# Nanobody variants against endoribonuclease HigB

Target, the bacterial endoribonuclease HigB: MIKSFQHKGLRGFYETGSTRGIRADHAKRLSRMLQFMDRATLPADLDLPGWRLHRLKGELTEYWSLSVSGNWRVIFRFVGSDIELVDYLDYQEADSCQCTTRHTPAKHC

Starting nanobody, numbered sequentially along the chain: QLQLVESGGGLVQAGGSMRLSCAASRNINLGLVGWHRQAPGKQRELVAKIFREGPIYADSVKGRFTISRDNTKNTVYLQMNSLKVEDTAVYYCAAQDVLSAERYWGQGTQVTVSS

In silico complex, binder last:
Amino acid sequence: MIKSFQHKGLRGFYETGSTRGIRADHAKRLSRMLQFMDRATLPADLDLPGWRLHRLKGELTEYWSLSVSGNWRVIFRFVGSDIELVDYLDYQEADSCQCTTRHTPAKHC
Amino acid sequence: QLQLVESGGGLVQAGGSMRLSCAASRNINLGLVGWHRQAPGKQRELVAKIFREGPIYADSVKGRFTISRDNTKNTVYLQMNSLKVEDTAVYYCAAQDVLSAERYWGQGTQVTVSS
Repeated sequence: MIKSFQHKGLRGFYETGSTRGIRADHAKRLSRMLQFMDRATLPADLDLPGWRLHRLKGELTEYWSLSVSGNWRVIFRFVGSDIELVDYLDYQEADSCQCTTRHTPAKHC
Repeated sequence: QLQLVESGGGLVQAGGSMRLSCAASRNINLGLVGWHRQAPGKQRELVAKIFREGPIYADSVKGRFTISRDNTKNTVYLQMNSLKVEDTAVYYCAAQDVLSAERYWGQGTQVTVSS
């Protein structure tokens, strides 16, 4: 069951159906994701085709990720059977894009 | 390449306060940011980290230190209050990409707490 949100627009969509703080073309997918997250008791309940459920690495291993579209992700953590800190982010700038072309053309800058 | 540059360190009396800053070379909405420290002869240890709104602190600094970030300035802060001699260390800013998990470190800033 979802207990909290980091993203205010997604919270508003969850509580009222308003698309004001989310992309309107994500509304159907987000609605389905939130519905499943409300019923989920363990991460495997969210391992659906195309959602690309995976655990974050490094210092973020308490968090999980679902793919919405492109670089957009829903990020959250499990505490027992509950889901907390549900967030909705565009990771376009997560690619390493600071270009210093010293030896080879920069990739992932 | 993300570059991190710490500032604000120096000498301070026990019981005093100090604020560290970490300037990032680009947008740090990449996810996790934090502060680590290393005292002479000791291993580097986590002081504080923050991902979105969820700060986590080492037990030794809880209630005394506050991590914050200003994404409009690409800057992370560590407010240190009620400083103790055992807080003496080199403090490092750190960042981690959410998706790639790649980690970035600053060069460190010295904090010396005298009695």

All structures and binding effects described here were computed, not measured.

## I56E and L99R

In the starting nanobody, I56 in CDR2 had no steady target contact, while L99 in CDR3 lay against HigB R73 and Y91. With both mutations, the modelled interaction became much stronger.

E56 formed a salt bridge with HigB R77, despite the nearby negative charge of HigB E62. R99 kept the Y91 contact and paired with HigB D95. The new charge pairs probably helped, although their contributions could not be separated. This mutant became the template for further mutations.

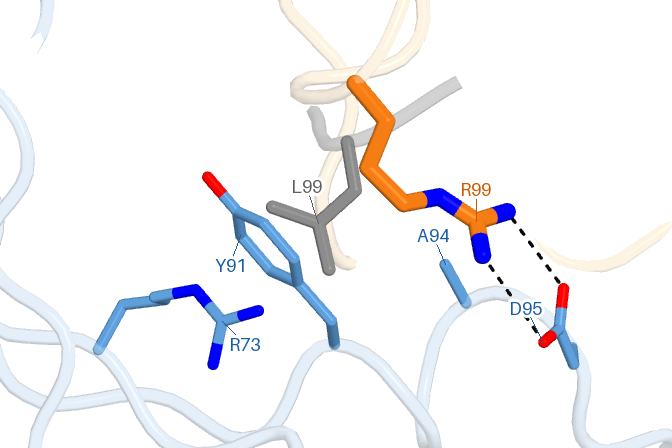
L99R beside HigB R73, Y91 and D95, with the old side chain gray, the new one orange and target residues blue. Here and below, any dashes link polar atoms that lie close in one sampled model; a bond that most other predictions lack is treated as absent in the text.

## A101Y

A101 in CDR3 only grazed HigB K57 and G58. Tyrosine here weakened the modelled interaction, so the template kept alanine.

Y101 rested against HigB L56 and K57 and hydrogen-bonded to the K57 backbone. However, nanobody L30 lost contact with HigB E93, and nanobody Q96 with HigB L60. Accommodating the large ring may have cost more than its contacts returned.

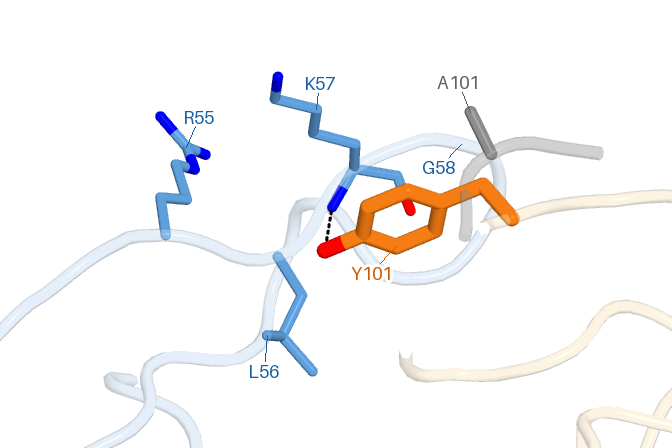
A101Y beside HigB L56, K57 and G58.

## Q96R and R99W

Q96 in CDR3 hydrogen-bonded to the backbone of HigB K57 and E59 and touched G58 and L60 in the same loop. R99 engaged HigB Y91 and D95. The modelled interaction was far weaker for this mutant, which was set aside.

No reliable pose emerged. Losing both the glutamine's backbone bonds and the arginine's charge was a plausible cause.

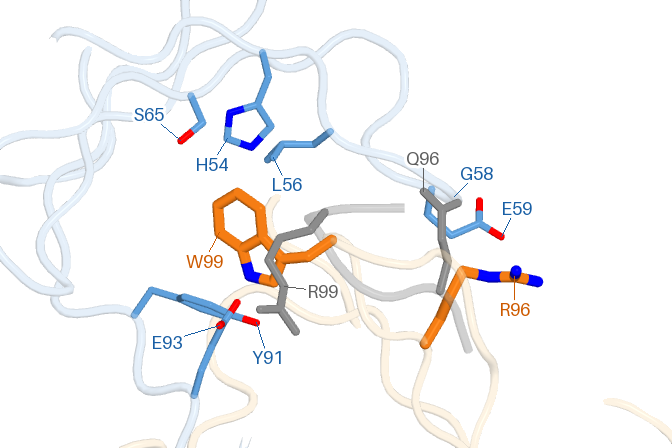
Q96R and R99W with HigB G58, E59, Y91 and E93.

## R52I and R99I

R52 in CDR2 formed a salt bridge with HigB D87 and lay against HigB L89, while R99 met HigB Y91 and D95. Replacing both with isoleucine sharply weakened the modelled interaction, and the template stood.

The mutant could not be placed with confidence. Isoleucine is shorter and uncharged, so it presumably made a poor partner for either aspartate.

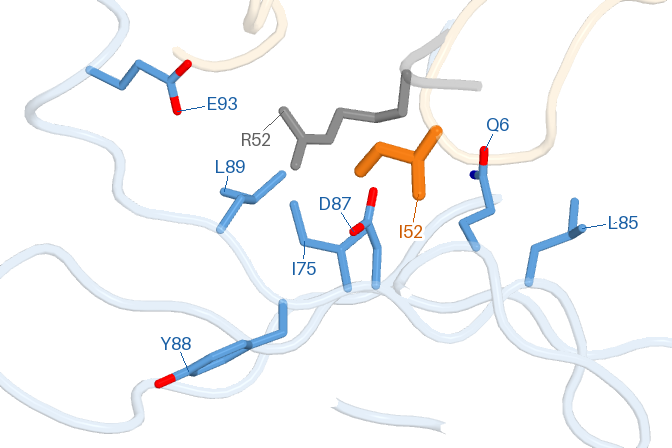
R52I, laid onto the template's pose, near HigB Q6, D87 and L89.

## V98M and A101T

In CDR3, V98 touched HigB Y91, and A101 brushed HigB K57 and G58. Together the mutations gave a weaker modelled interaction, and neither was kept.

M98 reached HigB L56, I75 and L89 as well as Y91, and T101 sat against HigB K57. As with A101Y, nanobody L30 lost HigB E93 and nanobody Q96 lost HigB L60, suggesting that extra bulk here disturbed the fit elsewhere.

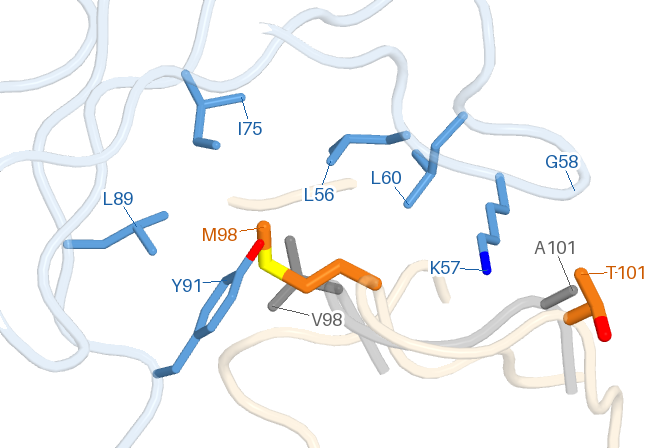
V98M and A101T among HigB L56, K57, I75, L89 and Y91.

## Q96Y and V98L

Q96 held the HigB loop from K57 to L60, and V98 rested on HigB Y91. The modelled interaction weakened with this pair, leaving the template unchanged.

Y96 hydrogen-bonded to the backbone of HigB K57 and G58 instead of K57 and E59, and L98 added a contact with HigB L56. Nanobody E53 lost its backbone bond to HigB Q6. The altered hydrogen bonding may have outweighed the added hydrophobic contact.

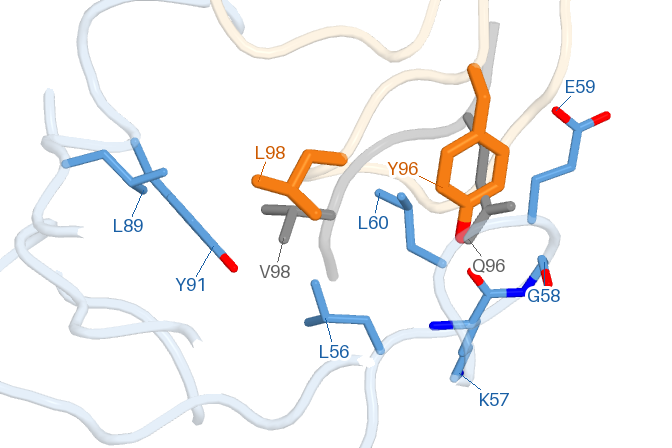
Q96Y and V98L beside HigB L56 to L60 and Y91.

## L30V and R52Q

L30 in CDR1 nestled against HigB L89, Y91, E93 and A94, while R52 paired with HigB D87. This mutant had a much weaker modelled interaction and was dropped.

Its pose was too uncertain to assign contacts. Valine's shorter reach and glutamine's lack of charge could each have contributed.

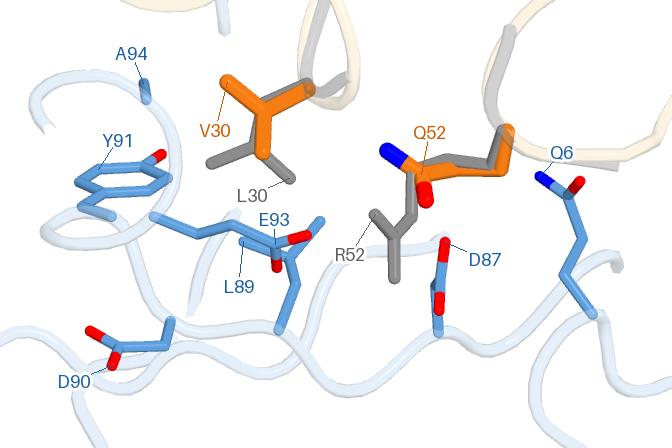
L30V and R52Q, laid onto the template's pose, near HigB D87, L89, Y91 and E93.

## L30Q and R52S

L30 supplied a nonpolar contact around HigB L89 and Y91, and R52 a positive charge opposite HigB D87. With glutamine and serine in their places, the modelled interaction became far weaker. The template retained both original residues.

Again, no dependable pose was found. Every mutant lacking R52 had fared this way, which pointed to its salt bridge, although each also carried another mutation.

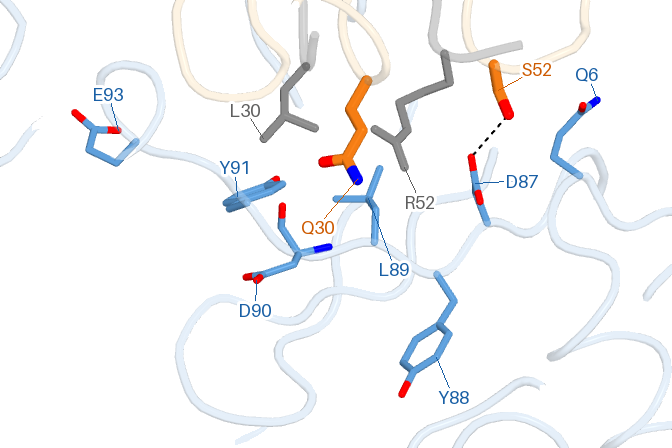
L30Q and R52S with HigB Q6, D87, L89 and Y91.

## G31Y and E53T

G31 in CDR1 made no lasting target contact, and E53 in CDR2 bonded to HigB Q6 through its own backbone. The pair strengthened the modelled interaction, and both mutations entered the template.

T53 kept the backbone bond and added a side-chain hydrogen bond to Q6, whose amide suits a short hydroxyl-bearing partner. Nanobody R99 also gained a bond to the HigB Y91 backbone. Y31 made no steady contact, so threonine offered the more direct explanation, but an indirect effect of tyrosine remained possible.

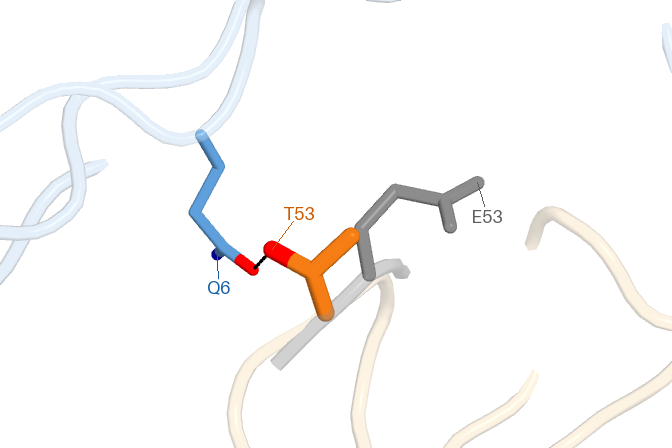
E53T beside HigB Q6.

## G54K

The backbone of G54 in CDR2 hydrogen-bonded to HigB Q6. The modelled interaction grew stronger with lysine, and this mutant became the template.

K54 lost that bond but lay against HigB L85, with its charge close to the similarly charged HigB R77. Contact through lysine's long aliphatic chain may have more than offset the lost bond and any repulsion.

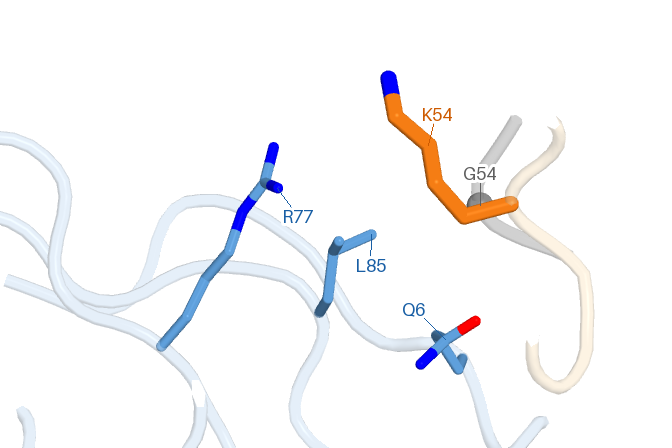
G54K with HigB Q6, R77 and L85.

## N29Y and R99L

N29 in CDR1 hydrogen-bonded to HigB E93. In this template, R99 lay against HigB Y91 and bonded to its backbone, without the earlier D95 salt bridge. Mutating both greatly weakened the modelled interaction, and neither change was retained.

Y29 only skimmed HigB D90, while L99 preserved the Y91 packing without the hydrogen bond. Losing the polar contacts probably explained the decline.

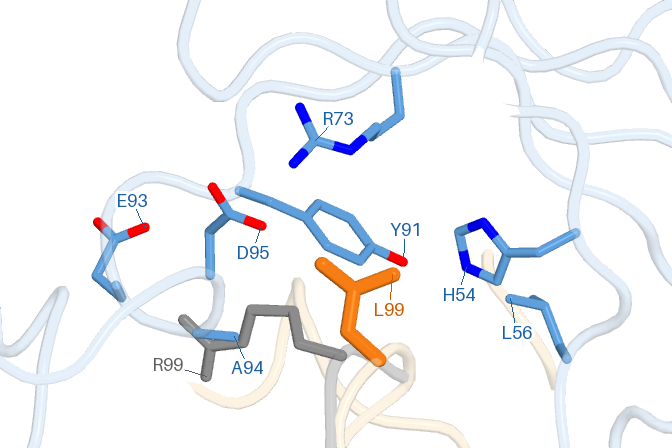
R99L near HigB R73, Y91, E93 and D95.

## R99G and R103L

In CDR3, R99 engaged HigB Y91, and R103 formed a salt bridge with HigB E59. A far weaker modelled interaction resulted, so the template kept both arginines.

G99 scarcely reached Y91, and L103 had no stable target contact. The loop had apparently lost its hold on two separate parts of HigB.

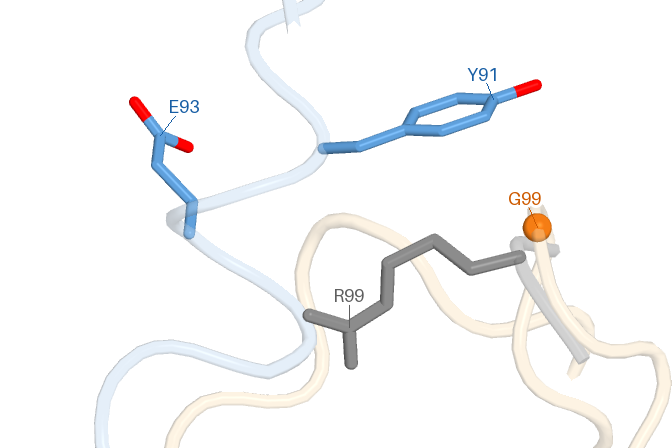
R99G beside HigB Y91 and E93.

## R26L and R99G

R26 in CDR1 made only glancing contact with HigB D95, while R99 held HigB Y91. The modelled interaction became weaker, and the mutant was not carried forward.

L26 had no steady contact, and G99 again only grazed Y91. The decline was milder than when R99G accompanied R103L, suggesting that R103 mattered more than R26.

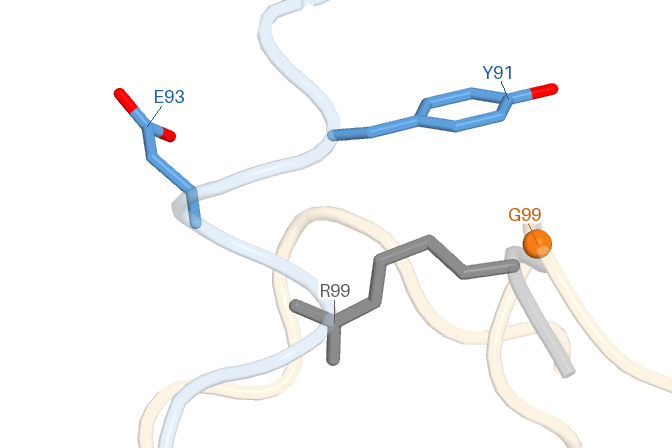
R99G with HigB Y91 and E93.

## R99D

This mutation reversed the charge of R99, which lay against HigB Y91 and bonded to its backbone. It weakened the modelled interaction, and arginine stayed in the template.

The pose shifted, with D99 forming a hydrogen bond to HigB H54 and a salt bridge with HigB R73. Nanobody N29, L32 and R52 lost contacts with HigB E93, L60 and Q6, respectively. Aspartate's new partners seemingly did not repay those losses.

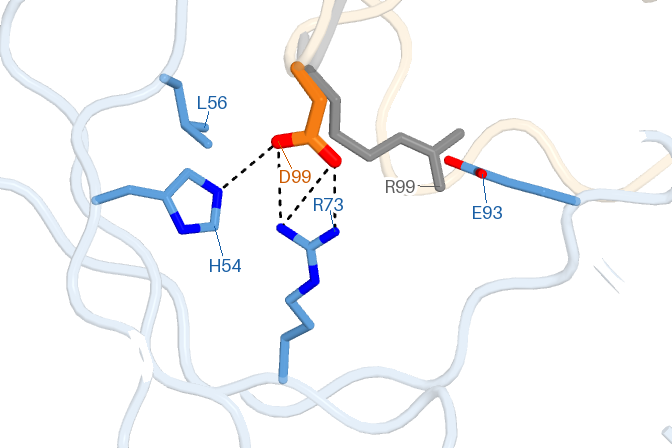
R99D near HigB H54 and R73, with the template laid onto the new pose.

## R26D and R99V

R26 sat at the edge of HigB D95, and R99 both touched and hydrogen-bonded to HigB Y91. The modelled interaction was much weaker after these mutations, which were discarded.

In a shifted pose, D26 touched HigB Q92, V99 still met Y91, and nanobody R52 lost HigB Q6. As with leucine, nonpolar contact at position 99 seemed an incomplete substitute for arginine, although R26D may have shared responsibility.

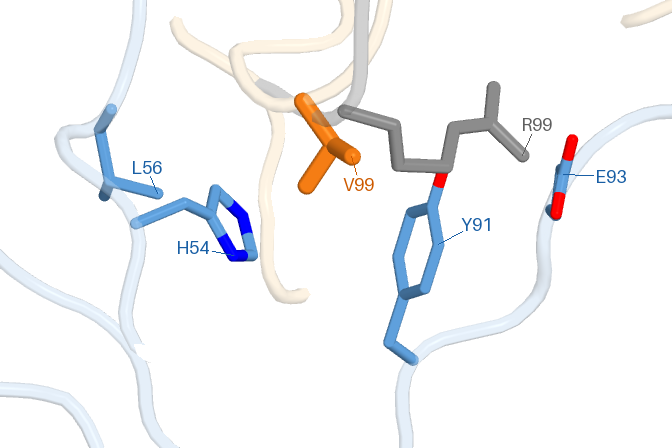
R99V among HigB H54, L56, Y91 and E93.

## N29S and Q96L

N29 hydrogen-bonded to HigB E93, and Q96 to the backbone of HigB K57 and E59. Replacing these amides made the modelled interaction far weaker, and the template was retained.

S29 hardly reached E93. L96 touched E59, but its side chain could not make hydrogen bonds, and nanobody K49 lost its salt bridge with that glutamate. These combined polar losses were the likely cause.

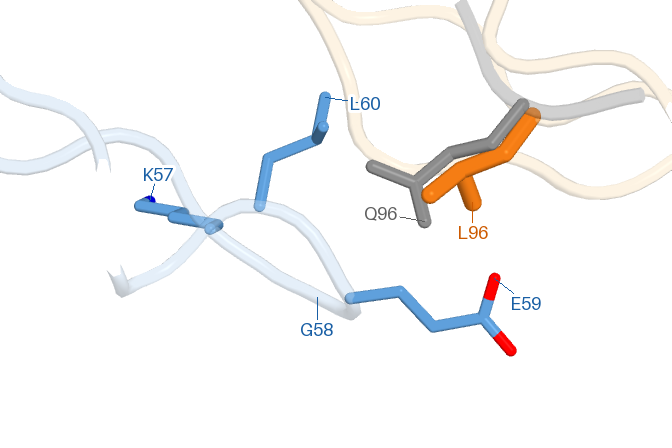
Q96L beside HigB K57, G58, E59 and L60.

## The best design and what the predictions favored

The best design carried G31Y, E53T, G54K, I56E and L99R, and its modelled interaction was much stronger than that of the starting nanobody. Its interface was predicted with confidence.

Final sequence: QLQLVESGGGLVQAGGSMRLSCAASRNINLYLVGWHRQAPGKQRELVAKIFRTKPEYADSVKGRFTISRDNTKNTVYLQMNSLKVEDTAVYYCAAQDVRSAERYWGQGTQVTVSS

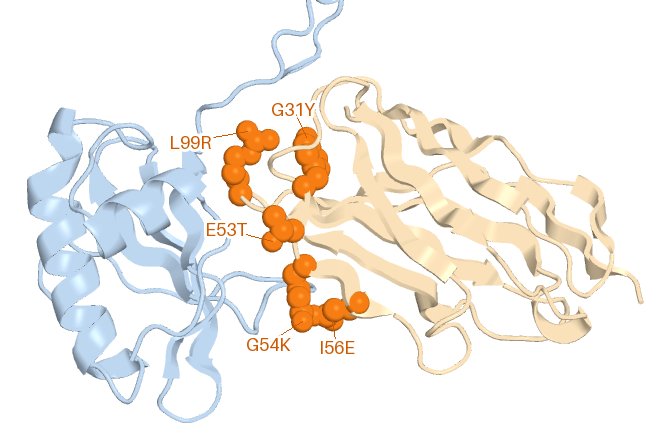
The whole final complex, with HigB pale blue, the nanobody pale orange and side chains that differ from the start as orange spheres.

At the HigB loop from K57 to L60, the predictions favored glutamine at nanobody position 96 for backbone hydrogen bonds, and positive charges at 49 and 103 opposite HigB E59. Hydrophobic nanobody residues L32, F51 and V98 surrounded HigB L60, although positions 32, 49 and 51 were never varied.

Along HigB D87 to E93, the favored nanobody residues were arginine at 52 for the D87 salt bridge, leucine at 30 against L89 and Y91, asparagine at 29 for E93, and arginine at 99 for packing and backbone bonding at Y91. The rest of CDR2 did best with threonine at 53 near HigB Q6, lysine at 54 against HigB L85 and glutamate at 56 opposite HigB R77.

The predictions argued against removing nanobody R52, R99 or R103, replacing the amides at 29 and 96, or enlarging positions 98 and 101, even when the larger residue gained local contacts. Only G54K, A101Y and R99D were tested alone, so the other preferences rested on paired mutations and modelled contacts.